# An antibody Fv against penicillin-binding protein-related factor A

The surface covered by this antibody comprised two helical stretches and the loop between them, on penicillin-binding protein-related factor A from an unclassified Caudoviricetes virus. All structures and outcomes described here were computed, and none was tested experimentally. Residues are numbered sequentially along each chain.

Target: MNTSSQKMAKSRRLTLMNVGKIFEQKFKESIPKDVAVIRLHDSASGFGQDSRSTRFSMKSPFDFILFKTPCMYCLELKSTDKKSFSFECEKPTKENLTKREIHWHQIQALTEYNKYCNCICGFVLDFRNDGTYFLSIKDFNKFKEESTKVSINIQDCIAYGAVQIDKKLKKKYYSYDVAKLLDKIGSDEIGKKNRI

Starting Fv: VH: EVKLDETGGGLVQPGRPMKLSCVASGFKFEYYYMNWVRQSPEKGLEWVAQIRFAFENYETYYSDSVKGRFTISRDDSKSSVYLQMNNLRVEDMGIYYCTGQLNARVYWGQGTSVTVSS VL: DVVMTQTPLSLPVSLGDQASISCRSSQSLVHSGGNNLLRWYLQKPGQSPKVLIYKASKRQSGVPDRFSGSGSGTDFTLKISRVEAEDLGVYFCSQDLSLPYTFGGGTKLEIK

This is the structural model for those sequences.
């Protein structure tokens, strides 16, 4: 017979499992219907699941491409129960195989796509009950350049210009005000261009 | 534009107290470490004290030469940092700069002069 | 405490000369992430120090490209490829790897 403490321990353990995928799913469900959405996945190079598969070599650049005129949004989503996200400062090598939460290839891809006009690239960083933030790749790279750490916390995000994403707890899981987010960061980007 | 304006310096006799103030503008003060750095002809530039921000519990650090005599504090609502200097000695004389630090980013004030003489 | 030693103490130059200033630390300034936590400052007469170089080799925004920093570990160099009148003053190196932060004794760049 499960006690109240035992049921809470099980629920907490199951919640920690798959929380990252749940975050991505709930964020995607929160995207307005008038926003075009492309979800990117790692490429599978093997065809025929019942045979010896060819090894994968293609990693997705980031999680989502959103389009709401006139802007395209390239987003990588991360969720943690820790106080910070670790990140890779340089391309991984045999000598530096330490896994980090924010991967070098994601940083590079977001940086590259950010060069396109009206393309807004960055991270959606979910600190769960402590808040959810959008940090542009420009601001992330400025933090990375100026910092001595290989991790980023909430105050780092805010200090470097992160936008907090409004959210509401709906029964068990959050919904996110993605519409308000896109309007704010889209308007900020268009405003910067008009000043030039 | 970033500004750090130090005030409160002047002439003081050995053994007496003095309080320096620094008012900041043009940056997100509450996310910066704040320091005092002093400069004298004899010792050059010397770091004096640091106060961290709210998320690091406003922790304070002092150089050994001032520990127990000086107290650094801040008021985020006024974007201000302070240095209470007690039992001043002649070797404490110099120009006192307020600095703001966020990672590699460092801002300096113009300094306020402290003269310790009988 | 990390001791910072600068040489030379005085560096007389003519305008247009190359200048080179050395800074040595008593301990390695390499942070665990591979960065060298050394800054170069210029202090002009009557002014506070201004950052020129951070992380040993990175120019602060607005600093001309005639300034360059190099070195690693304990040995660091600031070079000015073509000295201009606005470059005259006292140069300091500093470390911010560990408290207490410490500064070099300064190098006065002055006209011959």
């Amino acid at each position: 017979m499960n006690t109240s403490s035992q049921k809470m321990a099980k629920s907490r353990r199951l919640t920690l499992m798959n929380v990252g995928k749940i975050f991505e799913q709930k964020f995607k469900e929160s995207i307005p219907k008038d926003v075009a959405v492309i979800r990117l996945h790692d490429s599978a190079s093997g065809f025929g699941q019942d045979s010896r598969s060819t090894r994968f070599s293609m990693k997705s650049p980031f999680d989502f491409i959103l389009f709401k005129t006139p802007c395209m949004y390239c987003l990588e989503l991360k969720s943690t129960d820790k106080k910070s996200f670790s990140f890779e400062c340089e391309k991984p090598t045999k000598e530096n195989l330490t896994k980090r939460e924010i991967h070098w290839h994601q940083i590079q891809a977001l940086t590259e796509y950010n060069k396109y006009c009206n393309c807004i690239c960055g991270f959606v960083l979910d600190f769960r009950n402590d808040g959810t933030y959008f940090l542009s790749i420009k601001d992330f790279n400025k933090f990375k350049e100026e910092s001595t750490k290989v991790s980023i916390n909430i105050q780092d995000c805010i200090a470097y210009g992160a936008v907090q994403i409004d959210k509401k707890l709906k029964k068990k899981y959050y919904s996110y005000d993605v519409a308000k987010l896109l309007d704010k960061i889209g308007s900020d980007e268009i405003g910067k261009k008009n000043r030039i | 534009e970033v500004k750090l304006d130090e005030t409160g310096g002047g002439l003081v006799q050995p053994g007496r107290p003095m309080k320096l103030s620094c008012v900041a503008s043009g940056f997100k003060f509450e996310y910066y470490y704040m320091n005092w750095v002093r400069q004298s002809p004899e010792k050059g530039l010397e770091w004096v004290a640091q106060i961290r921000f709210a998320f690091e519990n406003y922790e304070t650090y002092y150089s050994d030469s001032v520990k127990g005599r000086f107290t650094i504090s801040r008021d985020d609502s006024k974007s201000s940092v302070y240095l209470q200097m007690n039992n001043l000695r002649v070797e404490d004389m110099g120009i006192y700069y307020c600095t703001g630090q966020l990672n590699a980013r460092v801002y300096w004030g113009q300094g306020t002069s402290v003269t310790v003489s009988s | 405490d990390v001791v910072m030693t600068q040489t030379p103490l005085s560096l007389p130059v003519s305008l247009g000369d190359q200048a080179s200033i050395s800074c040595r630390s008593s301990q390695s300034l390499v942070h665990s992430g591979g960065n060298n936590l050394l800054r170069w400052y210029l202090q002009k007469p009557g002014q506070s120090p201004k950052v020129l170089i951070y992380k040993a080799s990175k120019r602060q925004s607005g600093v001309p490209d005639r300034f360059s920093g190099s070195g690693s570990g304990t040995d660091f160099t600031l070079k000015i490829s073509r000295v201009e009148a606005e470059d005259l003053g006292v140069y300091f190196c500093s470390q911010d790897l560990s408290l207490p932060y410490t500064f070099g004794g300064g190098t006065k760049l002055e006209i011959k």

At the outset, the heavy chain covered target Gln155, Ile158, Ala159 and Tyr160, and reached target Glu146. The light chain met target Glu145 and the loop residues Ser147 and Thr148. Each round tested swaps on the reference, the best design so far. Below, antibody residues are marked heavy or light; the others belong to the target.

## The target loop and its flanking helices

In round 1, the swap of light Gly33 to Ser was predicted to enhance affinity. Glycine had made no steady contact, whereas serine rested against Thr148, suggesting that a small side chain usefully extended CDR-L1 toward the target loop. Although heavy Phe53 lost contact with Gln155, this design became the reference.

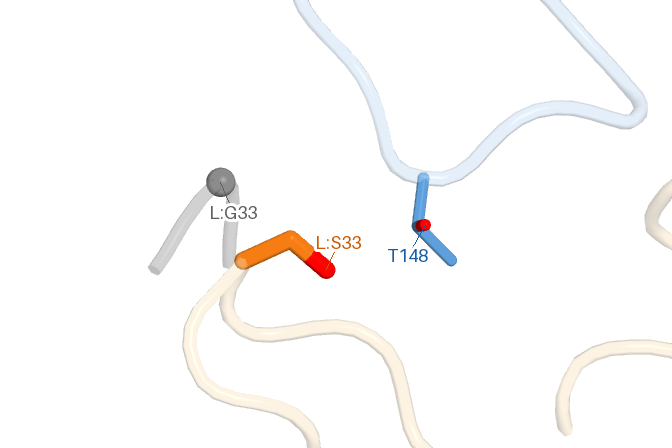
Light Gly33 to Ser beside Thr148, with the old side chain gray, the new one orange and target residues blue. Here and below, any dashes link polar atoms that lie close in one sampled model; a bond that most other predictions lack is treated as absent in the text.

Round 2 combined heavy Tyr31 to His, Leu102 to Gly and Arg105 to Pro, and predicted binding was far worse than the reference's. Tyr31 had covered Gln155, Ile158 and Ala159, Leu102 had lain against Ala159 and Tyr160, and Arg105 had formed a salt bridge with Glu146. The variant could not be placed reliably, plausibly because it gave up both nonpolar bulk and a complementary charge.

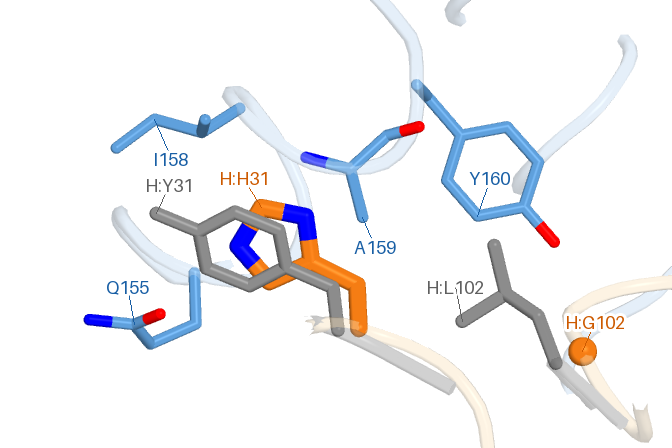
Heavy Tyr31 to His and Leu102 to Gly, laid onto the earlier pose near Gln155, Ile158, Ala159 and Tyr160.

The effect of light Asn35 to Ile in round 3 was to weaken predicted binding. Isoleucine pressed against Thr148, which asparagine had only grazed, while light Ser33 traded its packing there for a backbone hydrogen bond. A branched hydrophobic group may have suited this polar loop poorly. The reference was retained.

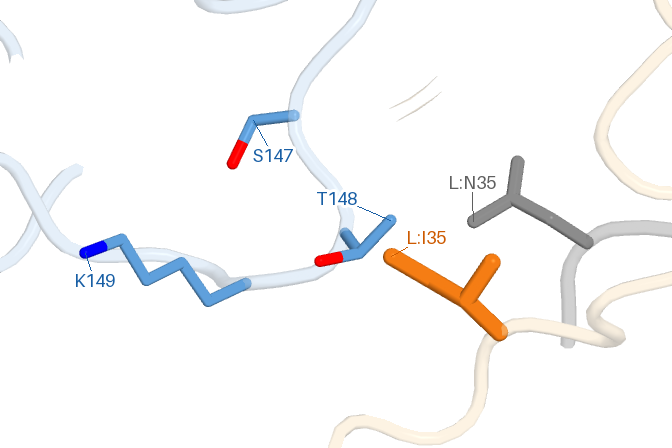
Light Asn35 to Ile near Ser147, Thr148 and Lys149.

In round 4, light Lys55 to Arg reduced predicted affinity and was discarded. Lysine had donated hydrogen bonds to the backbone of Glu145 and Ser147. Arginine kept these and added Glu146, so the contacts alone did not explain the decline.

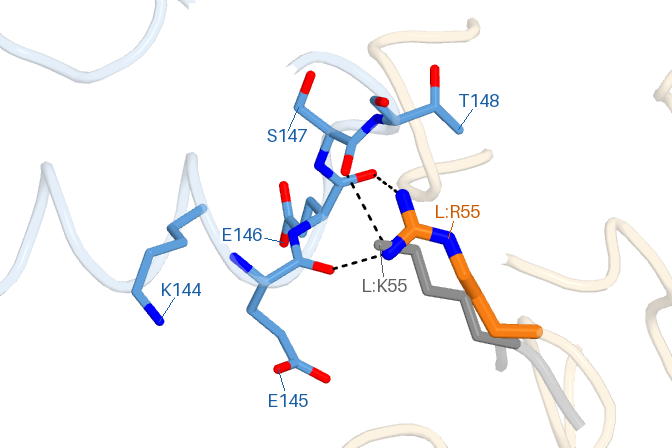
Light Lys55 to Arg beside the target stretch from Lys144 to Thr148.

## CDR-H3 and CDR-L2 along the helices

After heavy Leu102 to Tyr and light Ser61 to Tyr in round 5, modelled binding was far poorer than that of the reference. No dependable complex emerged. Serine had lacked a steady contact, but leucine had fitted against Ala159 and Tyr160, where a rigid ring may have been too large. Neither swap was tested alone.

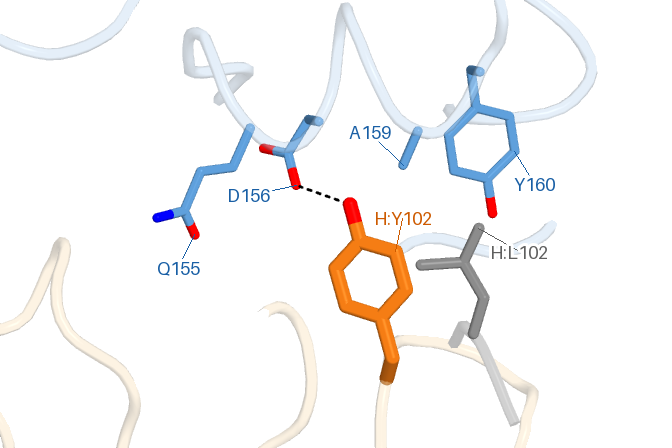
Heavy Leu102 to Tyr near Gln155, Asp156, Ala159 and Tyr160.

Round 6 changed only light Ser61 to Val, which weakened predicted binding. Neither side chain engaged the target consistently, leaving the cause unclear. Serine stayed.

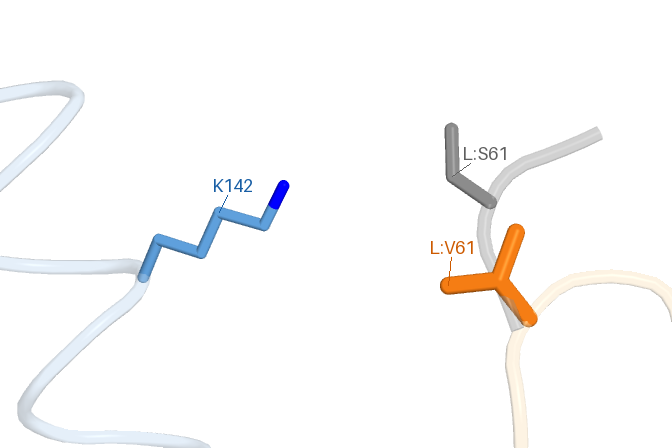
Light Ser61 to Val, shown with Lys142.

In round 7, heavy Tyr31 to Phe, heavy Arg105 to Gly and light Tyr54 to Trp together reduced predicted affinity sharply. The swaps removed a hydroxyl near Gln155, deleted the charge paired with Glu146 and enlarged the ring beside Glu145. With no trustworthy pose, their effects could not be separated, and none was kept.

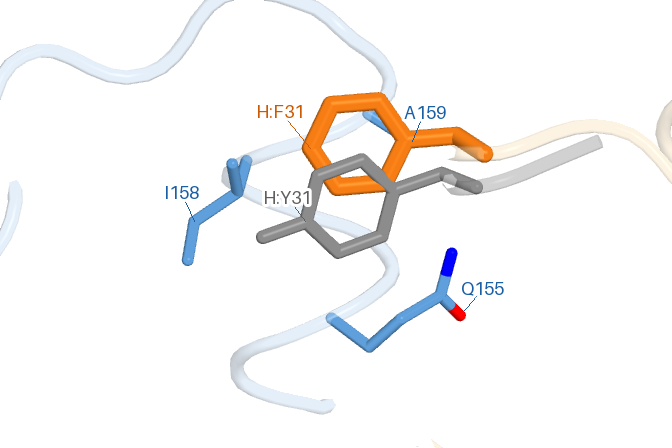
Heavy Tyr31 to Phe beside Gln155, Ile158 and Ala159.

With heavy Ala104 to Val and light Tyr54 to Lys in round 8, binding was predicted to be worse than the reference's. Valine preserved alanine's packing and backbone-to-backbone hydrogen bond with Glu146, and lysine added salt bridges to Glu145 and Glu146. Light His31 and Ser33 gained hydrogen bonds to the Thr148 backbone, though Ser33 lost its packing. The cost of stripping water from charged groups may have offset the gains, and both swaps were dropped.

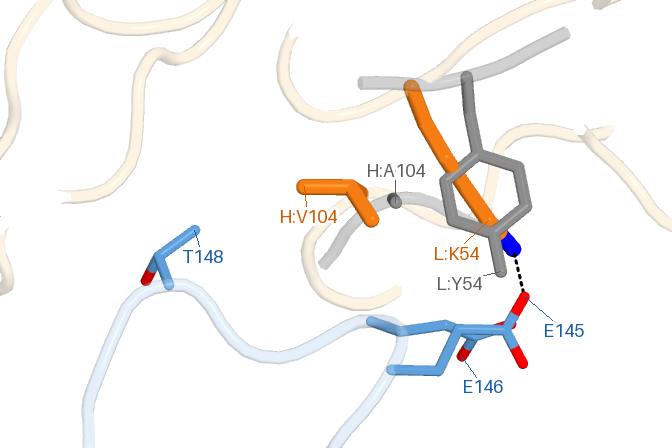
Light Tyr54 to Lys and heavy Ala104 to Val near Glu145, Glu146 and Thr148.

## The edges of the interface

Round 9 introduced heavy Lys28 to Leu, heavy Glu30 to Pro and light Leu29 to Val, whose joint effect was to strengthen predicted binding. Lysine had touched Ile158 and hydrogen-bonded to its backbone; leucine instead settled against Ala159, a natural nonpolar partner. The other swapped positions made no steady contact before or after, and heavy Arg105 lost a contact with Tyr160. Indirect effects on loop shape remained possible, so credit went to the set, which became the reference.

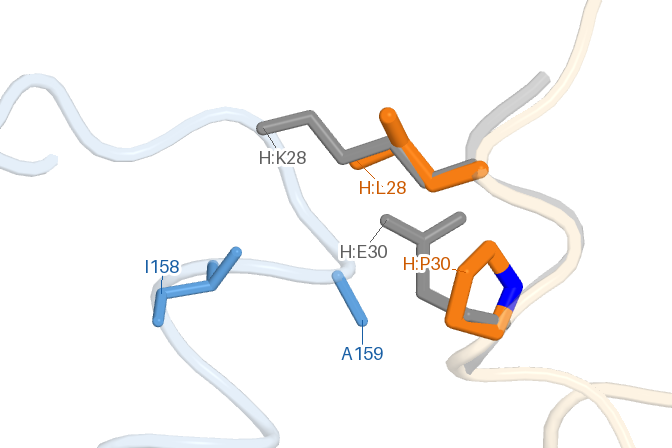
Heavy Lys28 to Leu and Glu30 to Pro near Ile158 and Ala159.

In round 10, heavy Phe53 to Thr with light Asn35 to Asp enhanced predicted affinity, and both were carried forward. Neither residue at heavy 53 held a steady contact. Asparagine had by then rested on Thr148, whereas aspartate only brushed Ser147 and Thr148. The contacts offered no clear explanation for the gain.

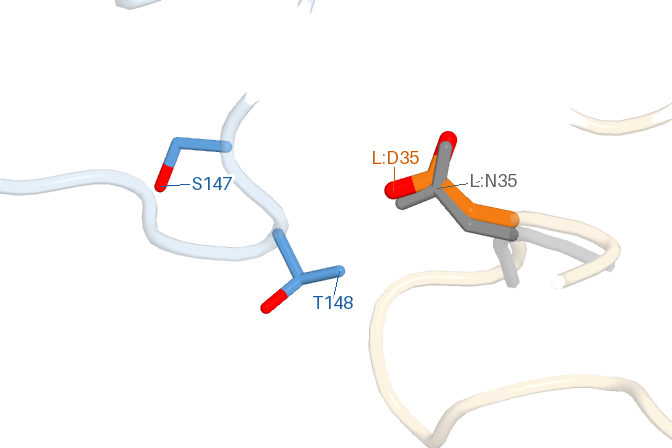
Light Asn35 to Asp beside Ser147 and Thr148.

Binding after heavy Leu28 to Tyr in round 11 was computed to be worse than that of the reference. The contact with Ala159 disappeared and nothing replaced it, suggesting that a compact aliphatic group fitted this edge better than a ring. Leucine remained.

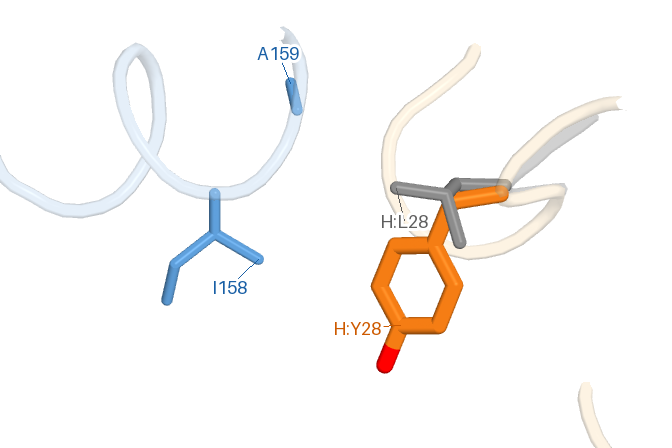
Heavy Leu28 to Tyr near Ile158 and Ala159.

Round 12 paired heavy Leu28 to Phe with light Leu37 to Tyr, greatly weakening predicted binding. The leucines had lain against Ala159 and skimmed Thr148, respectively, but the variant's position was uncertain. This agreed with a poor fit for rings at heavy 28, although light 37 could also have been responsible. The pair was rejected.

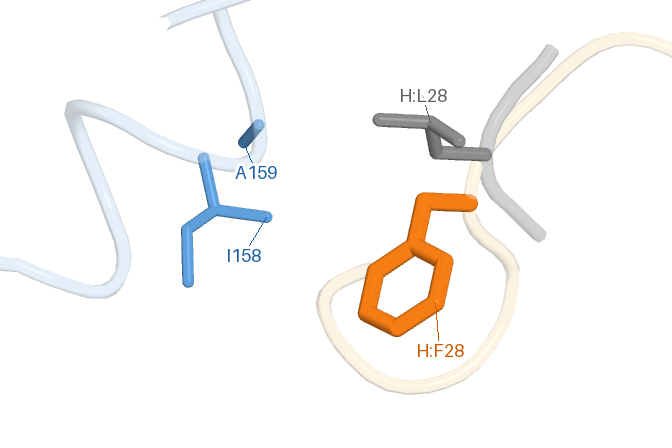
Heavy Leu28 to Phe near Ile158 and Ala159.

## The polar contacts around the target loop

In round 13, heavy Tyr31 to Ala, heavy Asn103 to Gln and light Lys55 to Ser reduced predicted affinity severely, leaving the reference unchanged. Asn103 had nestled against Glu146 and Ser147 while hydrogen-bonding to Tyr160. Lengthening it may have spoiled that geometry, while the other swaps removed the ring over Ile158 and Ala159 and the amine that reached the target backbone. No convincing pose was found.

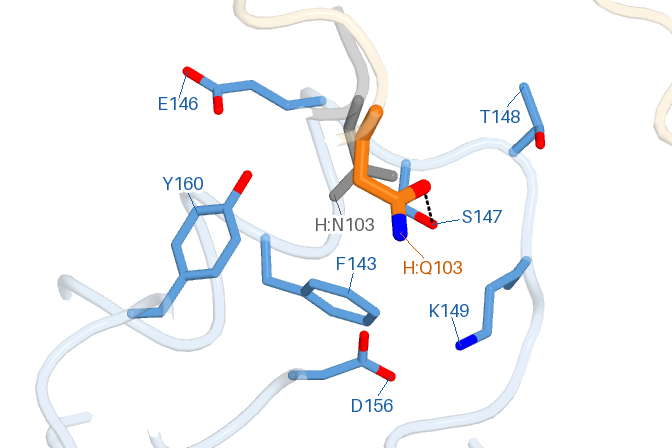
Heavy Asn103 to Gln among target residues including Glu146, Ser147 and Tyr160.

After light Ser33 to Asp and Leu37 to Ile in round 14, predicted binding fell far below the reference's. Light 33 still leaned on Thr148 and light 37 still grazed it, so the contacts revealed little. A new negative charge near light Asp35 may have been unfavorable. Neither swap was retained.

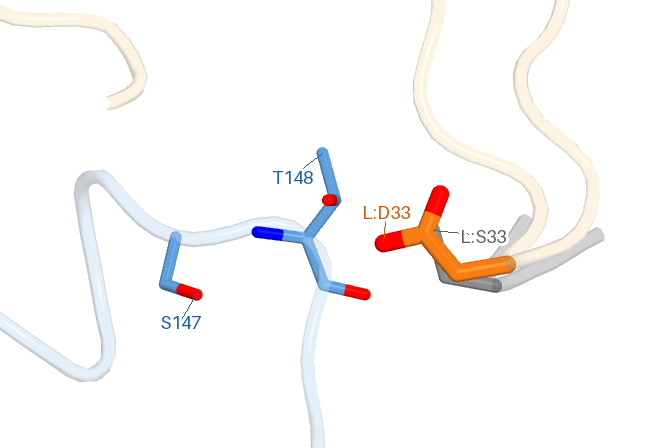
Light Ser33 to Asp beside Ser147 and Thr148.

Round 15 revisited light Lys55 to Arg on the updated reference, and its effect was to weaken predicted binding greatly. Arginine hydrogen-bonded to the backbone of Glu145 and Glu146, lost lysine's bond to Ser147, and the pose shifted. Taken with round 4, this suggested that the site suited a compact amine better than a broad guanidinium group. Lysine was kept.

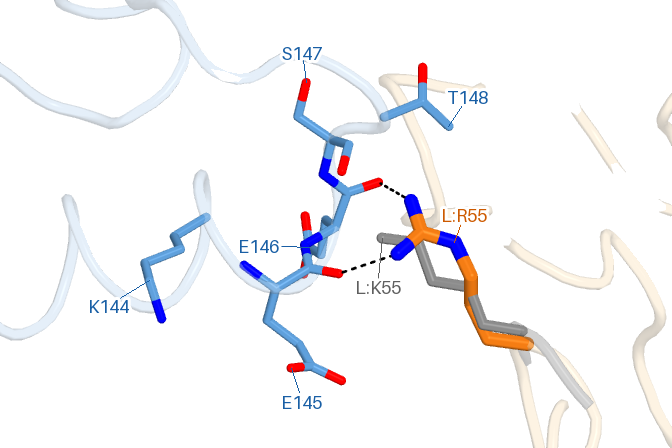
Light Lys55 to Arg beside the target stretch from Lys144 to Thr148.

In round 16, heavy Tyr31 to Trp, heavy Arg105 to Leu and light Ser33 to Gly reduced predicted affinity steeply and were discarded. They enlarged the ring over Gln155, Ile158 and Ala159, removed the charge facing Glu146 and withdrew the side chain touching Thr148. The complex could not be modelled with confidence.

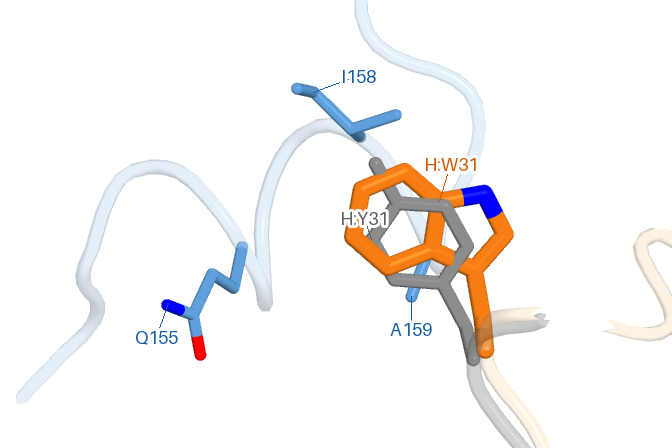
Heavy Tyr31 to Trp, laid onto the earlier pose near Gln155, Ile158 and Ala159.

## The interface as a whole

The best design came from round 10, with a confidently modelled interface and far better predicted binding than the start. It carried heavy Leu28, Pro30 and Thr53, and light Val29, Ser33 and Asp35.

Final Fv: VH: EVKLDETGGGLVQPGRPMKLSCVASGFLFPYYYMNWVRQSPEKGLEWVAQIRTAFENYETYYSDSVKGRFTISRDDSKSSVYLQMNNLRVEDMGIYYCTGQLNARVYWGQGTSVTVSS VL: DVVMTQTPLSLPVSLGDQASISCRSSQSVVHSSGDNLLRWYLQKPGQSPKVLIYKASKRQSGVPDRFSGSGSGTDFTLKISRVEAEDLGVYFCSQDLSLPYTFGGGTKLEIK

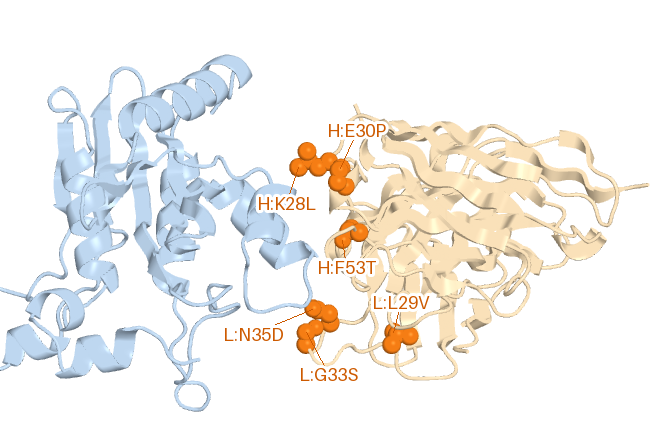
The final complex, with the target pale blue, the binder pale orange and side chains differing from the start as orange spheres.

On the helix from Gln155 to Tyr160, the predictions favored nonpolar coverage: leucines at heavy 28 and 102, tyrosine at heavy 31 and phenylalanine at heavy 55. Around Glu146 and Tyr160, they favored the short amide of heavy Asn103, the backbone bond of heavy Ala104 and the positive charge of heavy Arg105. Support for heavy 31 and 102 through 105 came from contacts and combined swaps, and heavy 55 was never varied. Along the target loop, the predictions favored light Lys55 for backbone hydrogen bonds, with light His31 and a small, neutral Ser33 against Thr148.

They disfavored aromatic rings at heavy 28, isoleucine at light 35, arginine at light 55 and valine at light 61. Additional hydrogen bonds or salt bridges did not by themselves improve predicted binding; the size and shape of each side chain appeared to matter as well.